Reading nanobody edits against a bacterial Hpt domain

The target is an Hpt (histidine phosphotransfer) domain-containing protein from Gammaproteobacteria, possibly a single domain of it.

Target sequence: MTDRFAQLKLKYTSTFAQKKQDLKSAWENKEMTVLENGLHKLAGSSGGYGFDELSVLCYQAMKLLDGYNPDNSNQLTEVLTQIFAILEKG

Starting nanobody (VHH): QVQLVESGGGLVQAGGSLRLSCAASGSISSINISGWYRQAPGKQRELVAAITSIGLTYYADSVKGRFTISRDNAKNTVYLQMNSLKPGDTAVYYCNLLDLDSDSMPRYWGQGTQVTVSS

The site is mostly helical. It mixes nonpolar target residues (Val56, Leu57, Leu64, Ala85, Ile86) with charged and polar ones (Asp52, Glu53, Gln60, Glu78, Gln82, Lys89). Numbering is sequential along each chain, with no antibody scheme.

All structures and binding effects here are computed, and none is measured. Each mutant is built on and compared with the template, the best design so far. The first template is the starting nanobody, which cannot be placed reliably on the target.

Q: What happens with Ile33His in the binder's CDR1 loop and Tyr58Leu in CDR2?

A: Predicted binding is reduced. Neither version has a dependable position on the target, so no contact explains the loss.

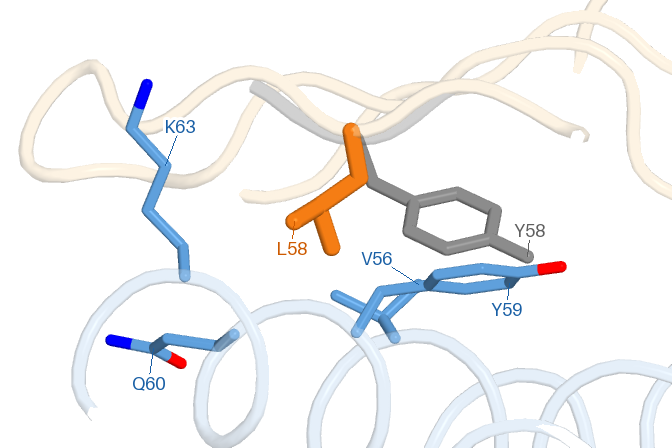
Tyr58Leu near target Val56, Tyr59, Gln60 and Lys63, with the old binder laid onto the new pose, the old side chain gray, the new one orange and target residues blue. Only one of the repeated predictions is pictured each time, with dashes for its possible hydrogen bonds; the description keeps to bonds found in a majority of the models.

Q: Does Asp103Gly in CDR3 make a difference?

A: Predicted binding is essentially unchanged. Removing the acidic side chain leaves the placement uncertain, and the edit is not kept.

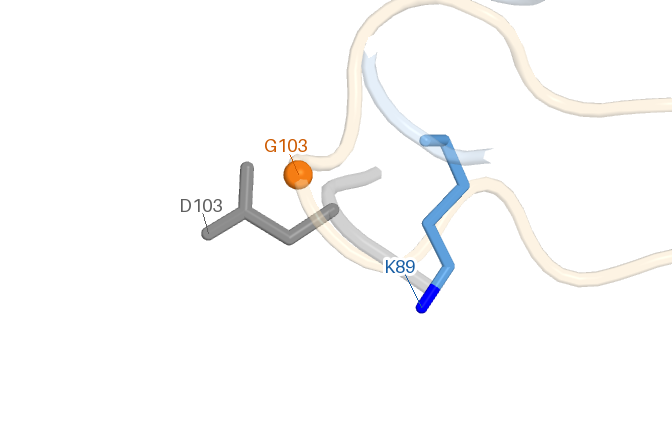
Asp103Gly beside target Lys89.

Q: What about Tyr58Leu with Met105Glu in CDR3?

A: This mutant comes out behind in the prediction. It gives up an aromatic ring and puts a charge in place of a nonpolar chain, but with no settled complex the cause is unknown.

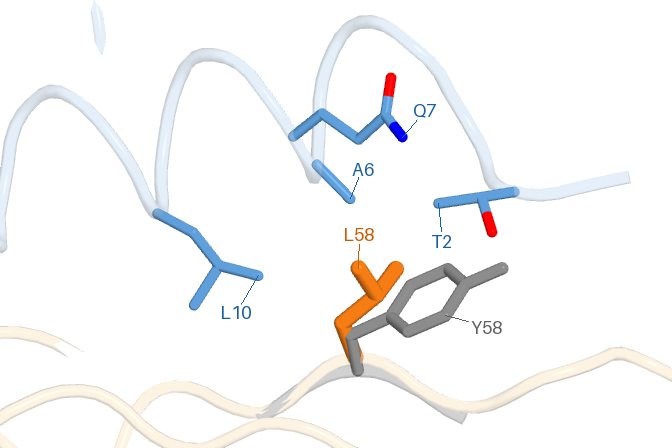
Tyr58Leu near target Thr2, Ala6, Gln7 and Leu10, with the old binder laid onto the new pose.

Q: How do Ile31Tyr in CDR1 and Met105Leu fare?

A: The predicted effect is negative. One side chain becomes aromatic and the other branched, and the binding mode remains unresolved.

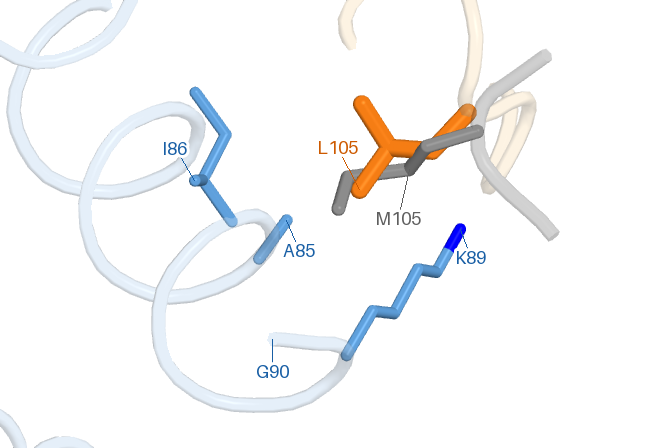
Met105Leu with target Ala85, Ile86, Lys89 and Gly90.

Q: What follows from Leu98Phe and Arg107Lys, both in CDR3?

A: The pair is computed to be unfavorable. The edits preserve nonpolar character and positive charge respectively, and there are no trustworthy contacts to interpret.

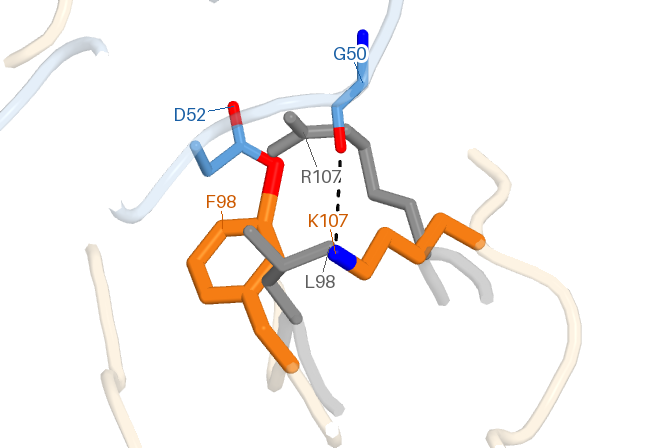
Leu98Phe and Arg107Lys near target Gly50 and Asp52, with the old binder laid onto the new pose.

Q: What if Ile33Arg is combined with Ala50Arg in CDR2?

A: Predicted binding is reduced. Although the site has acidic residues, these added positive charges yield no clear placement. The starting nanobody remains the template.

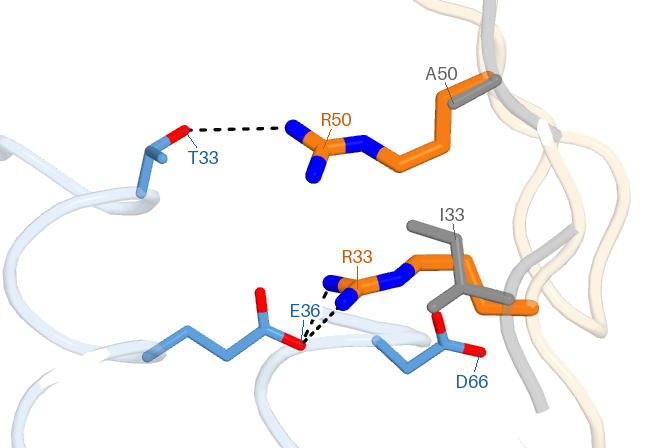
Ile33Arg and Ala50Arg near target Thr33, Glu36 and Asp66, with the old binder laid onto the new pose.

Q: How does CDR3 respond to Leu98Tyr and Asp101Gly?

A: The mutant comes out ahead in the prediction and becomes the template. A credible complex now appears, with Tyr98 resting against target Glu53 and Ile86, while Gly101 makes no lasting contact. A ring with a polar tip plausibly suits this half-charged, half-nonpolar patch. Glycine might also help the loop bend, so neither edit can claim the gain alone.

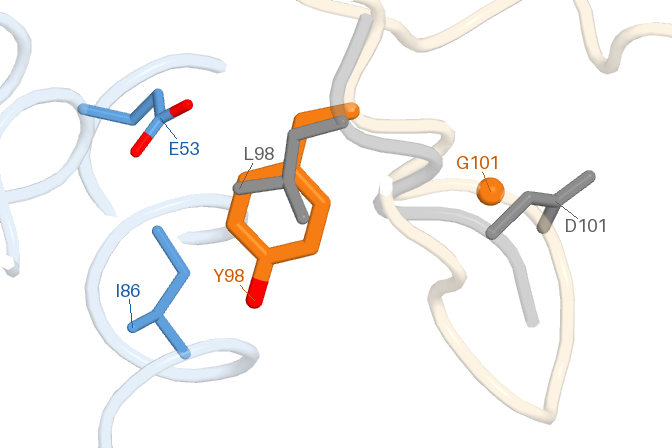
Leu98Tyr and Asp101Gly with target Glu53 and Ile86.

Q: What do Leu100Ile and Arg107Lys do in the same loop?

A: Predicted binding is improved, and both edits are carried forward. Leu100 touches target Gln82 and Ile86, whereas Ile100 keeps only Gln82. Lys107 preserves the salt bridge that arginine makes to target Glu53. Elsewhere, binder Ile33 now meets target Val56, and binder Asn96 forms a hydrogen bond to target Glu53. The benefit may come from a small reseating of the whole binder.

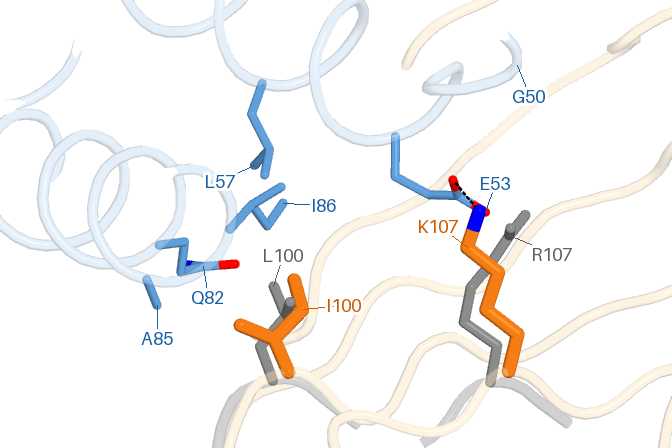
Leu100Ile and Arg107Lys with target Glu53, Leu57, Gln82 and Ile86.

Q: What is the effect of Tyr98Ile with Ile100Val?

A: The predicted effect is negative. In the template these positions lie against target Glu53, Ile86 and Gln82, but the mutant has no reliable placement. The smaller side chains may fail to fill that space.

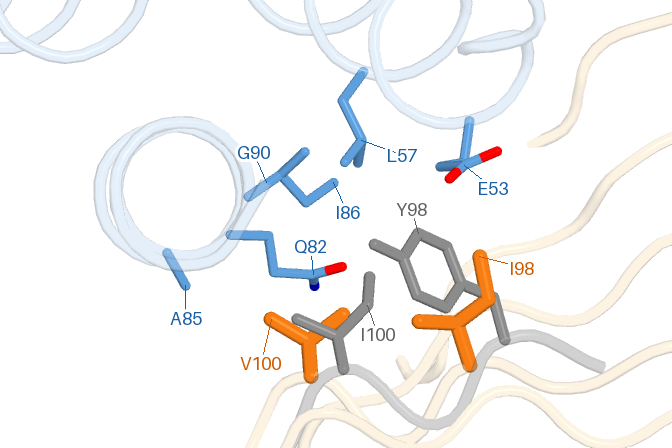
Tyr98Ile and Ile100Val with target Glu53, Leu57, Gln82 and Ile86.

Q: How does Tyr58Arg with Tyr98Ser compare?

A: It comes out far behind in the prediction. The edits remove the ring at 58 that leans on target Val56 and the ring at 98 that covers target Glu53 and Ile86, and the complex becomes uncertain. Charged arginine and small serine are probably poor substitutes for those broad surfaces, though their effects cannot be separated.

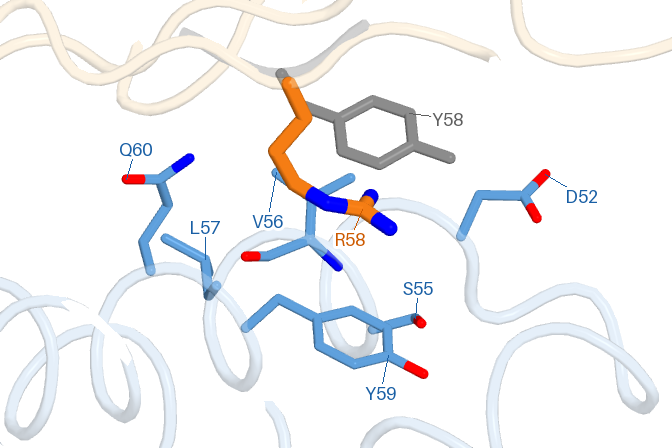
Tyr58Arg near target Asp52, Val56, Tyr59 and Gln60, with the mutant laid onto the template's pose.

Q: What does Tyr98Phe do alone?

A: Predicted binding is reduced, so tyrosine stays. Phenylalanine lacks only the hydroxyl and still contacts target Glu53 and Ile86. The backbone of binder Leu56 gains a hydrogen bond to target Gln60. However, binder Tyr37 and Ile54 part from target Asp52 and Glu78 respectively, and binder Asn96 loses its bond to target Glu53. The hydroxyl may help set how this template sits.

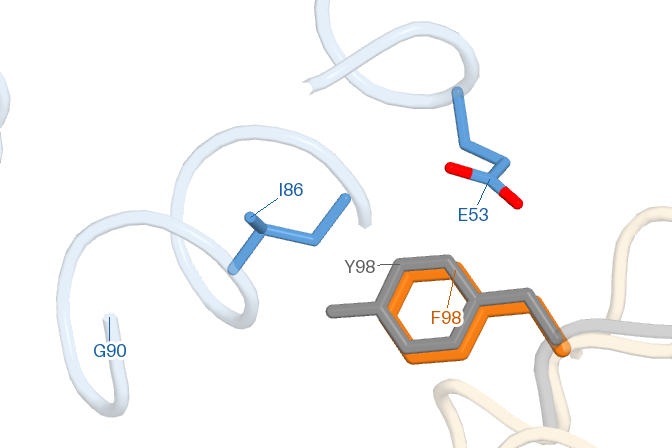
Tyr98Phe with target Glu53, Ile86 and Gly90.

Q: What about Asn96Leu and Asp103His in CDR3?

A: They are computed to be unfavorable. Leu96 still touches target Glu53 but cannot offer asparagine's hydrogen bond, and binder Ile33 loses contact with target Val56. Position 103 only grazes target Lys89 in either form. A nonpolar group beside a carboxylate is a plausible cost, though that edit is not isolated.

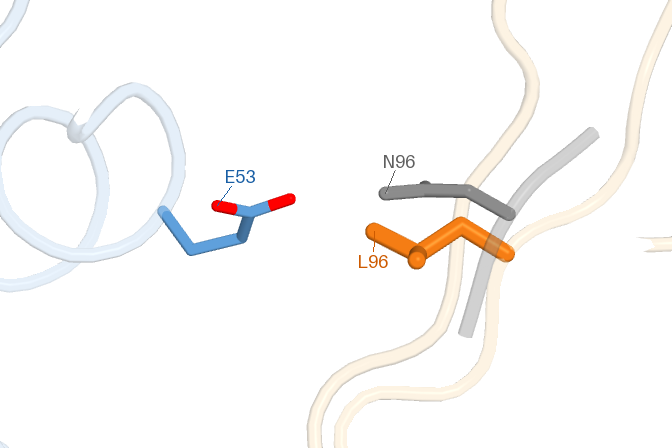
Asn96Leu beside target Glu53.

Q: How does Tyr98Ser fare alongside Asp103Glu?

A: Predicted binding is greatly reduced, and the binder can no longer be placed with confidence. Asp103 merely brushes target Lys89, while Tyr98 lies against target Glu53 and Ile86. Both mutants carrying Ser98 fall steeply, which suggests, without proving, that the missing ring is responsible.

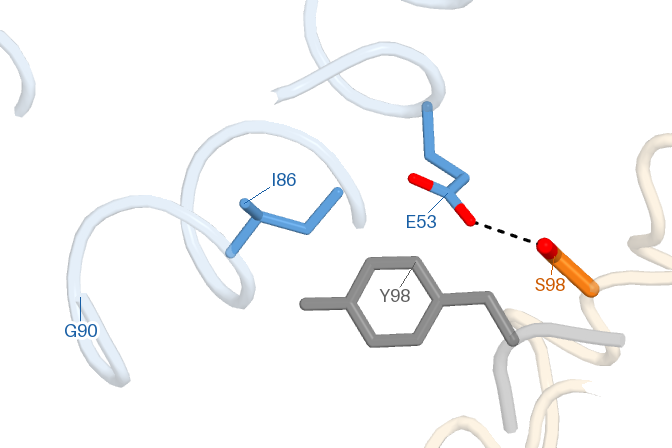
Tyr98Ser with target Glu53, Ile86 and Gly90.

Q: What happens with Thr52Leu in CDR2?

A: The predicted effect is strongly positive, and the edit joins the template. Threonine hardly reaches target Leu57, whereas leucine settles against both Leu57 and Gln60. Binder framework residue Leu47 also meets target Asp52, although binder Asn96 gives up its hydrogen bond to target Glu53. The longer nonpolar side chain probably buries helix surface that threonine leaves exposed.

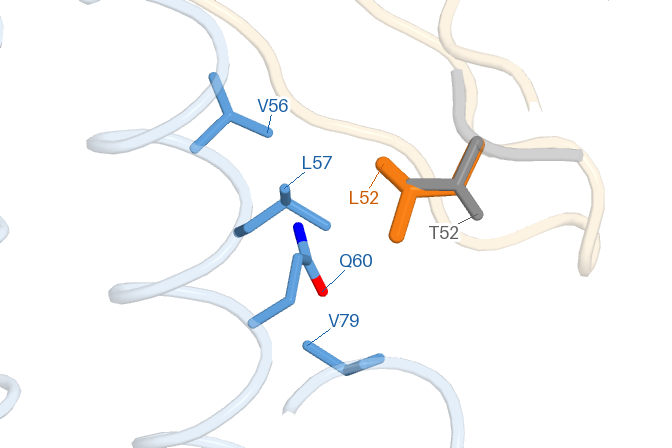
Thr52Leu with target Val56, Leu57, Gln60 and Val79.

Q: What comes of Tyr98Phe with Ser104Gly in CDR3?

A: The pair is computed to be highly unfavorable. Phe98 keeps target Glu53 but loses Ile86. The backbone hydrogen bond from Ser104 to target Lys89 disappears, and Gly104 only skims target Glu53 and Ile86. Binder Leu47 also leaves target Asp52. Glycine can still make backbone bonds, so the loss suggests a change in loop shape.

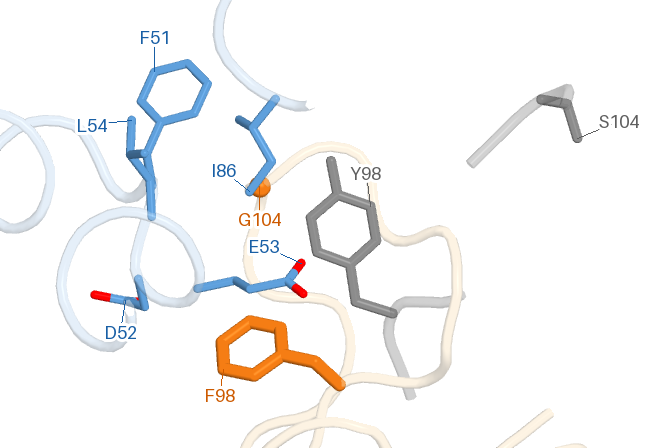
Tyr98Phe and Ser104Gly with target Phe51, Asp52, Glu53, Leu54 and Ile86.

Q: And what does Tyr98Phe do alone, now that the template has Leu52?

A: Predicted binding is about the same, and the template keeps tyrosine. Phe98 retains target Glu53 and Ile86, while the backbone bond to target Lys89 passes from binder Ser104 to Asp103. The hydroxyl's value thus seems to depend on the surrounding interface. The preceding large loss points to Ser104Gly, alone or in combination with Phe98.

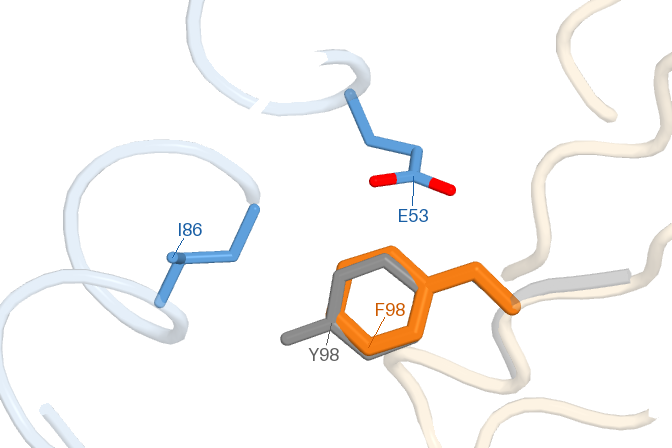
Tyr98Phe with target Glu53 and Ile86.

The best design overall carries Thr52Leu, Leu98Tyr, Leu100Ile, Asp101Gly and Arg107Lys. It comes out far ahead of the start in the prediction, with moderate confidence in its modelled interface.

Final nanobody: QVQLVESGGGLVQAGGSLRLSCAASGSISSINISGWYRQAPGKQRELVAAILSIGLTYYADSVKGRFTISRDNAKNTVYLQMNSLKPGDTAVYYCNLYDIGSDSMPKYWGQGTQVTVSS

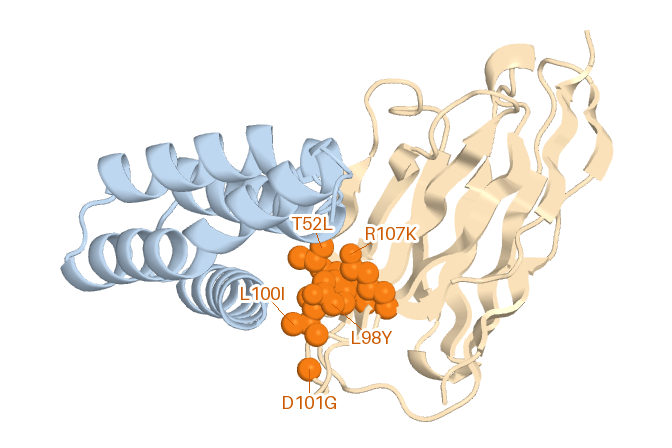
The whole final complex, with the target pale blue, the binder pale orange and side chains that differ from the start as orange spheres.

The predictions favor a binder that covers this target's helices with nonpolar and aromatic side chains. The clearest case is leucine at binder position 52, against target Leu57 and Gln60. Position 98 appears to need an aromatic ring over target Glu53 and Ile86, with tyrosine the safer choice. Around them, binder Ile33 meets target Glu53 and Leu57, Leu56 meets target Gln60 and Leu64, and Tyr58 meets target Val56. Binder Ile31 and Ile100 rest on target Gln82, and Met105 spans target Ala85, Ile86 and Lys89.

The favored model also supplies polar partners. Target Glu53 receives a salt bridge from binder Lys107 and a hydrogen bond from Tyr37, while the backbones of binder Thr57 and Ser104 bond to target Gln60 and Lys89 respectively. The predictions argue against serine or isoleucine at binder position 98, glycine at 104 and, more tentatively, arginine at 58 or leucine at 96, although each of these is seen only alongside another edit.